# Side-chain changes at the interface between an antibody Fv and an HNH endonuclease

The target is an HNH endonuclease, or possibly one domain of it, from a family of metal-dependent enzymes that cleave nucleic acids. Its binding site combines a loop region bearing a phenylalanine with a helical stretch that presents an arginine beside several aliphatic side chains.

Target sequence: MRTKNAKAITKAESAYLGWVKSQPCGVCGQAGPSDAHHIEQGKHFLCIPLCKDCHQGSFNGLHGQARIWSVLKKTELSVLNDTIGAYSR

Starting Fv: VH: QITLKESGPTLVKPTQTLTLTCTVSGFSSIINLDNWIRQPPGKALEWLGVIDSSGSAQYNAAFMSRLTITKDNSKNQVVLTMNNMDPVDTATYYCARLVLDPGLTSKMYWGQGTLVTVSS VL: DIQMTQSPSSLSASVGDRVTITCKASQDVYIFLAWYQQKPGKAPKLLIYDASYRDTGVPDRFSGSGYGTDFTFTISSLQPEDIATYFCQQNFKVPLTFGQGTKLEIK

Structure prediction before any mutation:
Amino acid sequence: MRTKNAKAITKAESAYLGWVKSQPCGVCGQAGPSDAHHIEQGKHFLCIPLCKDCHQGSFNGLHGQARIWSVLKKTELSVLNDTIGAYSR
Amino acid sequence: QITLKESGPTLVKPTQTLTLTCTVSGFSSIINLDNWIRQPPGKALEWLGVIDSSGSAQYNAAFMSRLTITKDNSKNQVVLTMNNMDPVDTATYYCARLVLDPGLTSKMYWGQGTLVTVSS
Amino acid sequence: DIQMTQSPSSLSASVGDRVTITCKASQDVYIFLAWYQQKPGKAPKLLIYDASYRDTGVPDRFSGSGYGTDFTFTISSLQPEDIATYFCQQNFKVPLTFGQGTKLEIK
């Protein structure tokens, strides 16, 4: 049986997303607030902080040419690992 | 290999619209961002705007009310339209292609430029 | 906007001298900096791209270095044909911005 609505966000997930938005960009280090980019839609712990340039910028953004990601040797998963590490301490 | 050539009028009267065409030849296999840049006599270069392969353009805020950049991929042409020209817009106008490679190579290729004089 | 500040604005040197020009970006541009030579009435000629790589056909005496905000351009042994204006340009993000230039003269 399929639910009519998307799964409700838990308190733990909401706390994590709030914290992510307050963090510096996981790629370039630009001070927050950051976009909370979902690596997989609906998976709220699979979320990383990105500034608008590293997220959506045409030259450097993940959804653009991703130049800064390549220079810094970052991937969504490597940034997630760093983000989880920071959140845990 | 990659060559760019600007063409269009060299003399424009104040208030008229300038239209310049950049024709690009040579193979460019990867991501290309086509720029218009100008240089007033004896002054620094000024970036005007850029257009990507999809036709999405971004403009220098100081000029964006007067600028339109369009692209015709079938003719390998990039067109600059600049309205309401003034004598202060007298400059050499360059088109330039920024070629982006997956290997982090970012090279800009320049046309020879065309001098546009705005005077009565 | 990222300001590019170049030093010095003019320079006079002798043939054979080592010439150094610096460029400072107001924000991090990583490696996305180019150096150009421009002679009067000519289009800019790319010398160095991605901070440190020489373009095809550029003599070995031209070099670039730096990362982030501080960049250096060097001519190891100045030649008579190197009389020109030199400038840096960031292509990290729009608007693309240029240094004001360094006019190089030979004594």

Residues are numbered sequentially along each chain, not by an antibody scheme, and binder residues are labelled VH or VL. All structures and effects on binding described here come from computation rather than measurement.

In the starting model, VH Leu33, VH Leu98, VL Val94 and VL Leu96 gather around target Phe59. VH Ile31 and VH Leu100 meet target Gln65, while target Arg67 lies against VH Leu100 and VL Phe32 and forms hydrogen bonds with CDR-L3. VH Leu104, VL Tyr30, VL Ile31 and VL Phe92 cover more of the helical surface. Each variant is built on and compared with the incumbent, the best design so far.

## 1. VH D52E

With VH D52E, predicted affinity rises. The aspartate in CDR-H2 has no stable partner, whereas the glutamate forms a hydrogen bond with target Ser58. The charge is unchanged, so the extra methylene probably supplies the reach needed to meet the loop. Elsewhere, VH Leu104 gains contact with target Arg67, and VL Tyr30 and VL Tyr67 with target Val71. The change is carried forward.

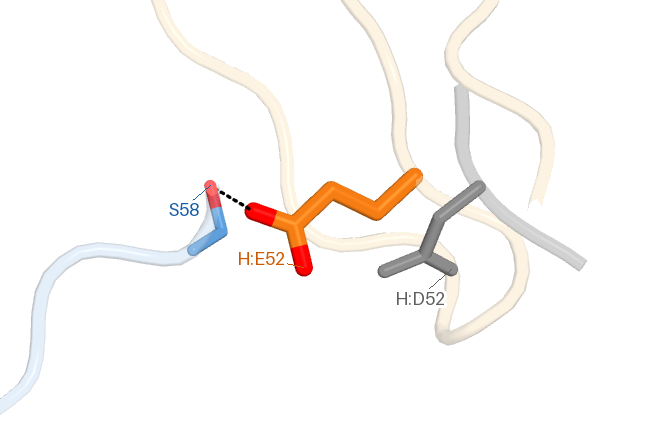
VH D52E is shown beside target Ser58, with the old side chain in gray, the new one in orange and the target in blue. Each close-up shows one of several predicted models, with close polar atoms joined by dashes; the text goes by what most predictions agree on, which may be fewer bonds.

## 2. VH G103P

The predicted effect of VH G103P is positive. Glycine at this CDR-H3 position makes no lasting contact, and proline only grazes target Ser70, while VH Leu104 loses its contact with target Arg67. These contacts do not explain the gain, although proline may help by restricting a flexible loop. This variant becomes the incumbent.

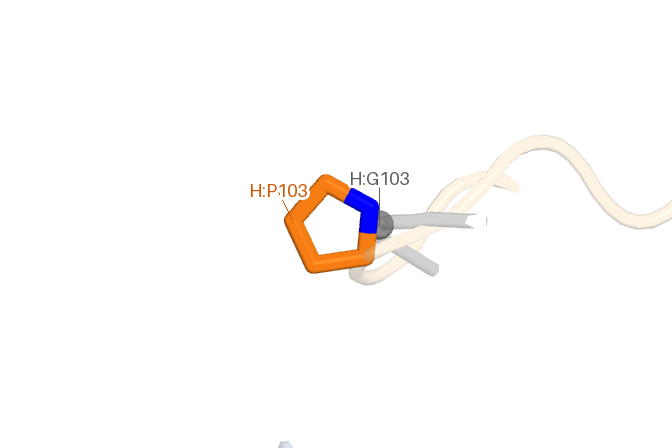
VH G103P is shown with no target residue near enough to be drawn.

## 3. VH I31F

The VH I31F variant is predicted to bind more tightly. Both the old and new CDR-H1 side chains rest against target Gln65, so no new partner accounts for the result. A flat aromatic ring may simply cover the glutamine better than a branched aliphatic group does. VH Phe31 is retained.

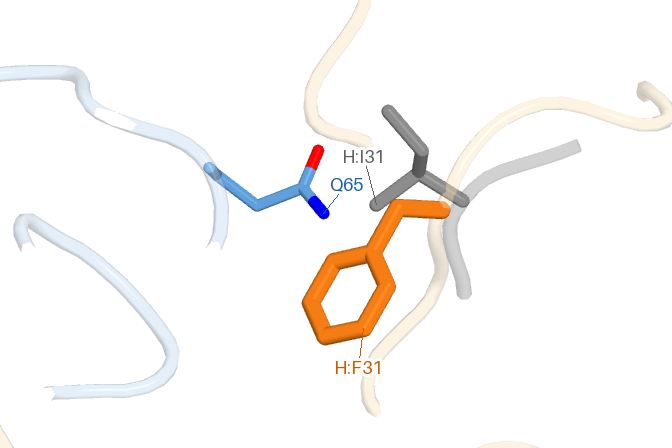
VH I31F is shown next to target Gln65.

## 4. VH S106L

On introducing VH S106L, computed binding goes down sharply. The CDR-H3 serine forms a hydrogen bond with target Arg67, which leucine only brushes. A hydrogen bond from VL Asn91 to that arginine also disappears, as does the contact between VL Val94 and target Phe59. In these surroundings, leucine appears to disturb the arginine's polar partners without offering enough packing in return. The incumbent stands.

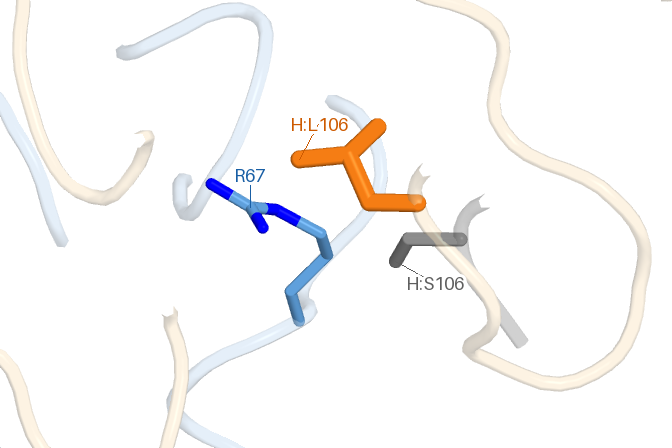
VH S106L is shown with target Arg67.

## 5. VH E52S and VL K93V

Pairing VH E52S with VL K93V makes predicted affinity fall steeply. The short serine loses the glutamate's hydrogen bond to target Ser58. In CDR-L3, lysine makes only marginal contact with target Asp53 and Phe59, and valine does likewise while also skimming target Asn60. Lost reach in VH and removal of a positive charge near the aspartate are both plausible causes, but their effects cannot be separated. Neither change is kept.

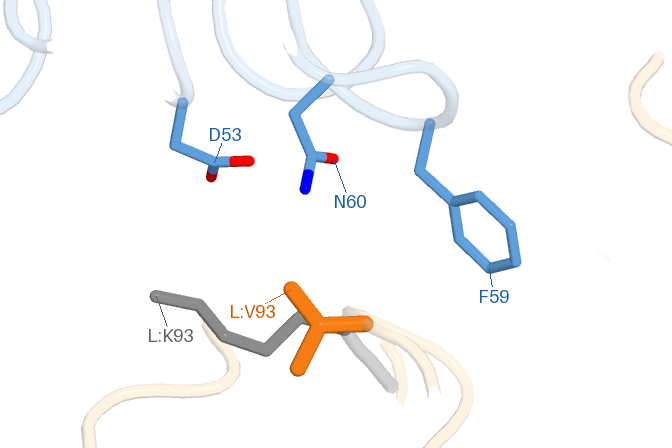
VL K93V is shown among target Asp53, Phe59 and Asn60.

## 6. VH L33M/L104I/S106L and VL F92Y

Together, VH L33M/L104I/S106L and VL F92Y are predicted to boost binding. VH Met33 stays against target Phe59, and VL Tyr92 preserves the backbone hydrogen bond to target Asn60 and the packing with target Asn60 and Ile68. The larger rearrangement is in CDR-H3. Where VH Leu104 lies on target Ser70 and Val71, isoleucine instead meets target Arg67, through both packing and a backbone hydrogen bond. VH Leu106 gives up the serine's hydrogen bond but now fits against target Phe59 and Arg67.

VH Phe31 also reaches target Phe59, although the links from VH Glu52 to target Ser58 and from VH Leu100 to target Arg67 lapse. Since VH S106L alone is strongly unfavorable, its companions presumably either accommodate the leucine or outweigh its cost. All four changes pass into the incumbent.

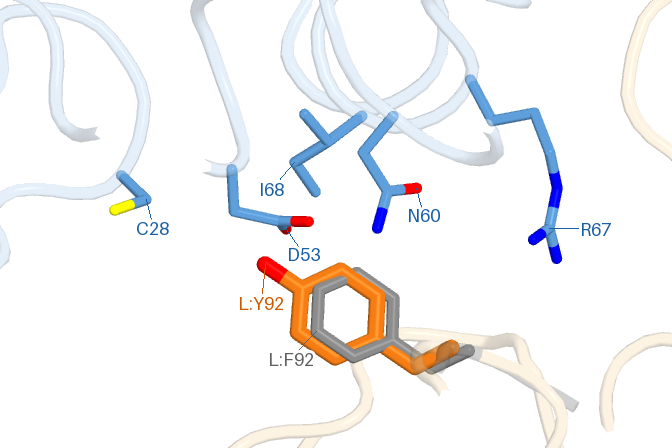
VL F92Y is shown with target residues including Asn60, Arg67 and Ile68.

## 7. VH F31W/L100F and VL Y30I/K93V

The combination of VH F31W/L100F and VL Y30I/K93V has a strongly negative predicted effect. VH Trp31 keeps target Gln65 but loses target Phe59, while VH Phe100 engages target Gln65 and Arg67 more fully than leucine does. VL Ile30 retains target Ile68 and exchanges target Leu72 for Val71. VL Val93 replaces the lysine's packing against target Asp53 with glancing contacts. VL K93V has now appeared in two unfavorable combinations, which makes it suspect without isolating it. The variant is set aside.

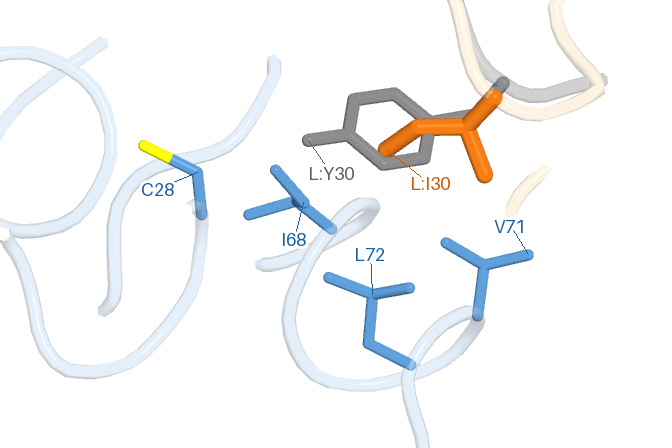
VL Y30I is shown near target Cys28, Ile68, Val71 and Leu72.

## 8. VH L98T and VL N91L/Y92W/L96V

With VH L98T and VL N91L/Y92W/L96V, the Fv is predicted to bind much more weakly. VH Thr98 still meets target Phe59, but the shortened VL Val96 does not. VL Leu91 keeps only the backbone hydrogen bond to target Arg67, having no polar side chain to offer. VL Trp92 adds a backbone bond to that arginine, and its packing moves from target Asn60 toward Val71 and Leu72.

The whole pose shifts, separating VH Phe31 from target Phe59, VH Ile104 from target Arg67 and VL Tyr30 from target Ile68. The loss therefore seems to be spread across the interface, and the incumbent is unchanged.

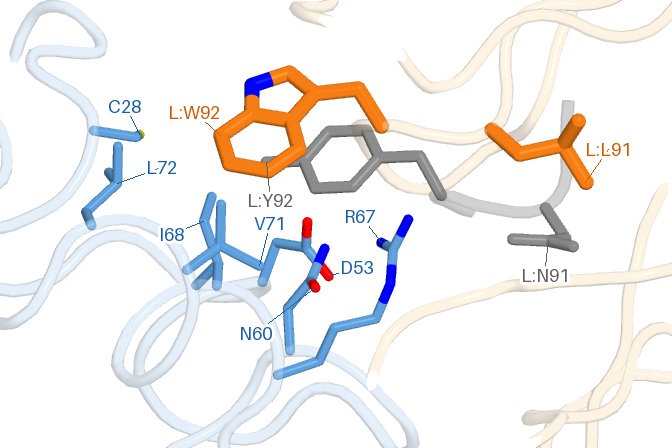
VL N91L/Y92W is shown with target residues including Asn60, Arg67, Ile68, Val71 and Leu72.

## 9. VL N91D

VL N91D is predicted to diminish binding. The backbone hydrogen bond to target Arg67 persists, and the asparagine's other hydrogen bond to it becomes a salt bridge. That looks favorable, so the contacts alone do not explain the decline. One possibility is that removing water from a carboxylate in these largely nonpolar surroundings costs more than the ion pair returns. VL Asn91 stays.

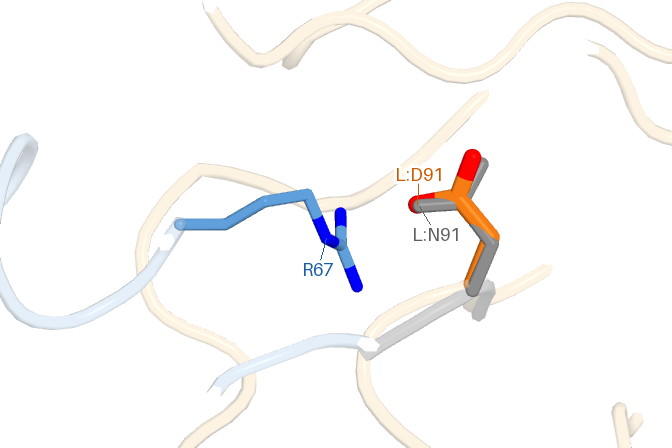
VL N91D is shown beside target Arg67.

## 10. VH F31D and VL Y92V

Predicted affinity falls greatly with VH F31D and VL Y92V. In the incumbent, VH Phe31 covers target Phe59 and Gln65, and VL Tyr92 lies against target Asn60 and Ile68. The variant cannot be placed reliably on the target, so its contacts are unknown. Replacing both rings with small side chains, one of them charged, probably removes too much complementary surface. Both changes are discarded.

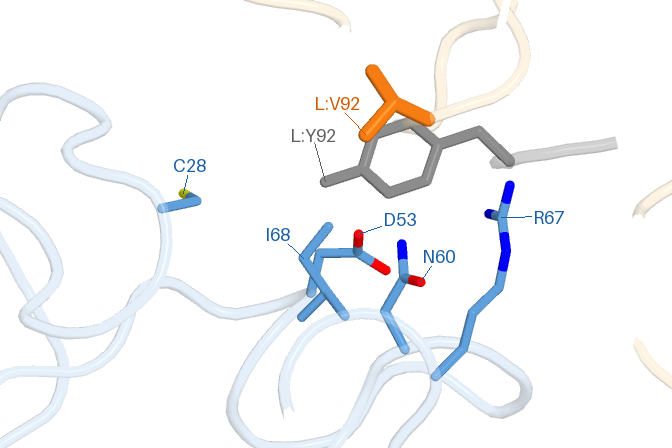
VL Y92V is shown with nearby target residues, among them Asn60, Arg67 and Ile68.

## 11. VH F31I

Under the reversion VH F31I, computed binding goes down. Isoleucine maintains contact with target Gln65 but not with target Phe59, and the return of the hydrogen bond between VH Glu52 and target Ser58 does not compensate. Together with variant 3, this supports phenylalanine over isoleucine in two backgrounds, perhaps because its ring fits the loop surface better. The incumbent keeps VH Phe31.

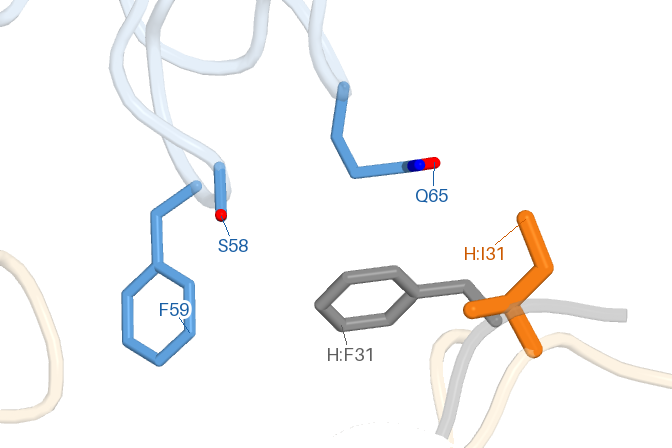
VH F31I is shown with target Ser58, Phe59 and Gln65.

## 12. VH I104L

The predicted effect of VH I104L, another reversion, is negative. Isoleucine lies against target Arg67 and makes a backbone hydrogen bond to it, whereas leucine only skims target Arg67 and Ser70. Hydrogen bonds regained from VH Glu52 to target Ser58 and from the VL Tyr92 backbone to target Arg67 do not offset this. Because the residues are isomers, shape is the likely cause, with branching near the backbone perhaps positioning CDR-H3 better. VH Ile104 is retained, now with evidence of its own contribution.

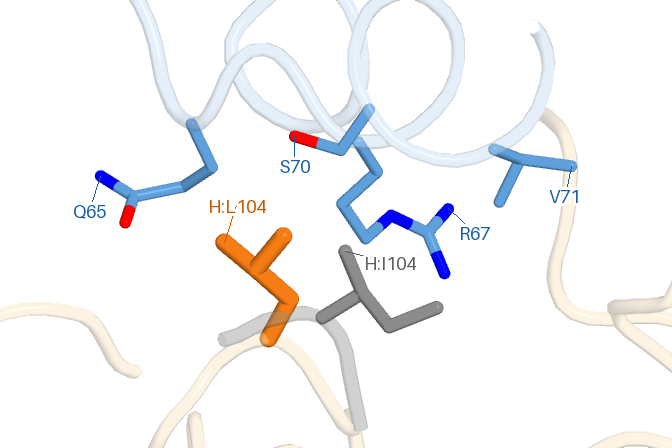
VH I104L is shown among target Gln65, Arg67, Ser70 and Val71.

## 13. VL Y30R/Y92N

The VL Y30R/Y92N variant is predicted to bind far more weakly. The incumbent's two tyrosines share target Ile68, with VL Tyr30 extending to target Leu72 and VL Tyr92 to target Asn60. No dependable binding geometry emerges for the variant. A charged arginine and a small polar asparagine are presumably poor covers for the aliphatic face of the helix, and neither is adopted.

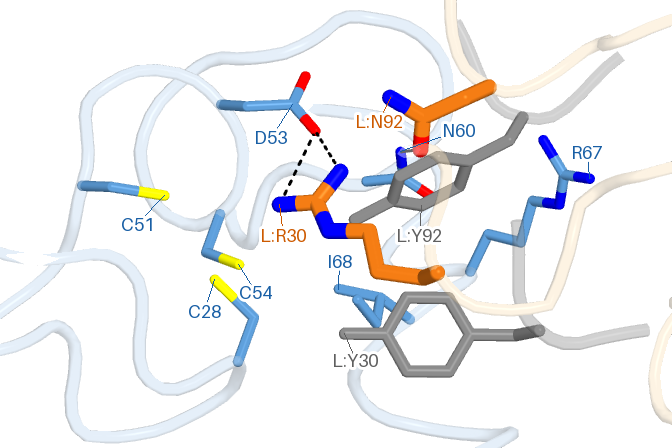
VL Y30R/Y92N is shown with target residues including Asp53, Asn60, Arg67 and Ile68.

## 14. VL Y30M/Y92F

VL Y30M/Y92F is predicted to diminish binding substantially. VL Met30 keeps target Leu72 but trades target Ile68 for Val71. VL Phe92 makes backbone hydrogen bonds to target Asn60 and Arg67, yet its packing is confined to target Ile68.

The Fv also moves, gaining VH contacts with target Ser58 and Phe59. At the same time, target Arg67 loses its packing with VH Ile104 and a hydrogen bond with VL Asn91, and VL Ile31 leaves target Val71. Hydrophobicity alone thus seems insufficient at this pair of positions, and both tyrosines remain.

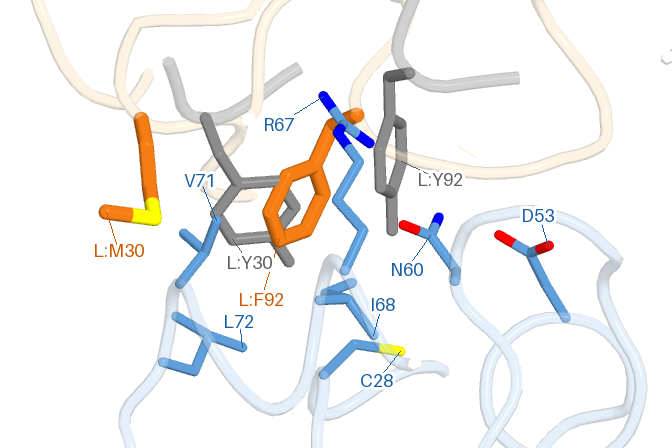
VL Y30M/Y92F is shown near target residues including Asn60, Arg67, Ile68, Val71 and Leu72.

## 15. VH L106K

With VH L106K, computed binding goes down markedly. The incumbent's leucine sits against target Phe59 and Arg67, while the lysine variant yields no trustworthy model of the complex. Lysine would bring a positive charge close to the arginine and into a packed environment, so repulsion and desolvation are likely penalties. The leucine is kept.

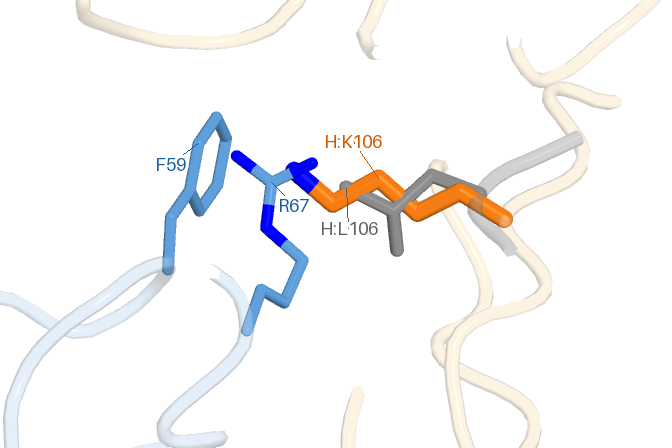
VH L106K is shown with target Phe59 and Arg67.

## 16. VH L100M and VL V94T

Predicted affinity rises when VH L100M accompanies VL V94T. The CDR-H3 leucine makes only slight contact with target Gln65, whereas methionine settles against both target Gln65 and Arg67, plausibly through its longer, flexible side chain. Threonine resembles valine in shape and preserves the contact with target Phe59. The visible gain is in VH, but neither change is tested alone, so the credit is shared. Both are carried forward.

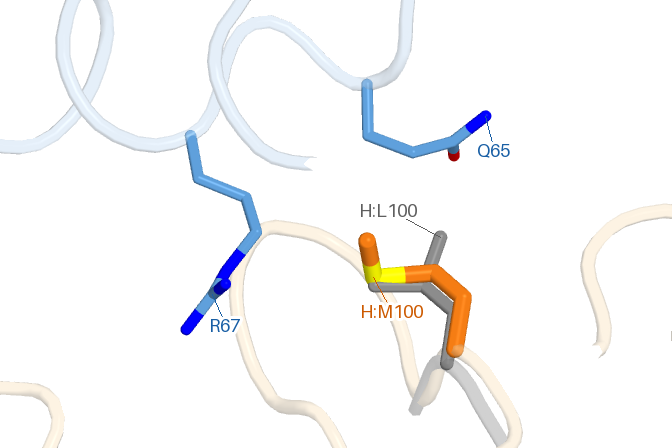
VH L100M is shown beside target Gln65 and Arg67.

## The resulting design and the target's preferences

Variant 16 is the best design overall, carrying VH I31F/L33M/D52E/L100M/G103P/L104I/S106L and VL F92Y/V94T. It is predicted to bind far more tightly than the starting Fv, and its interface is modelled with confidence.

Final Fv: VH: QITLKESGPTLVKPTQTLTLTCTVSGFSSIFNMDNWIRQPPGKALEWLGVIESSGSAQYNAAFMSRLTITKDNSKNQVVLTMNNMDPVDTATYYCARLVMDPPITLKMYWGQGTLVTVSS VL: DIQMTQSPSSLSASVGDRVTITCKASQDVYIFLAWYQQKPGKAPKLLIYDASYRDTGVPDRFSGSGYGTDFTFTISSLQPEDIATYFCQQNYKTPLTFGQGTKLEIK

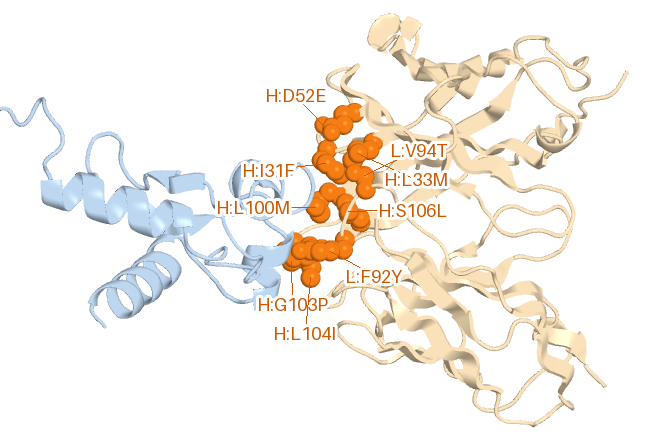
The final complex is shown with the target in pale blue, the binder in pale orange and the side chains that differ from the start as orange spheres.

The predictions favor an interface organized around target Phe59 and Arg67. The phenylalanine is best served by a mostly nonpolar enclosure of VH Phe31, Met33, Leu98 and Leu106 together with VL Thr94 and Leu96. The arginine suits packing from VH Met100, Ile104 and Leu106 and VL Phe32, with neutral hydrogen bonding from VL Asn91. Leucine at VH 106 is conditional, since it is favored only alongside other changes.

Around this core, the models prefer tyrosines at VL 30 and 92 over target Ile68, and retain aliphatic VL Ile31 against target Val71. They also favor proline at VH 103 and a glutamate at VH 52 long enough to reach target Ser58, although that hydrogen bond comes and goes.

The predictions argue against lysine at VH 106, aspartate at VL 91, isoleucine at VH 31 and leucine in place of VH Ile104. On the less direct evidence of combined changes, they also discourage replacing the VL tyrosines at 30 and 92, substituting valine for VL Lys93, or shrinking the side chains that surround target Phe59.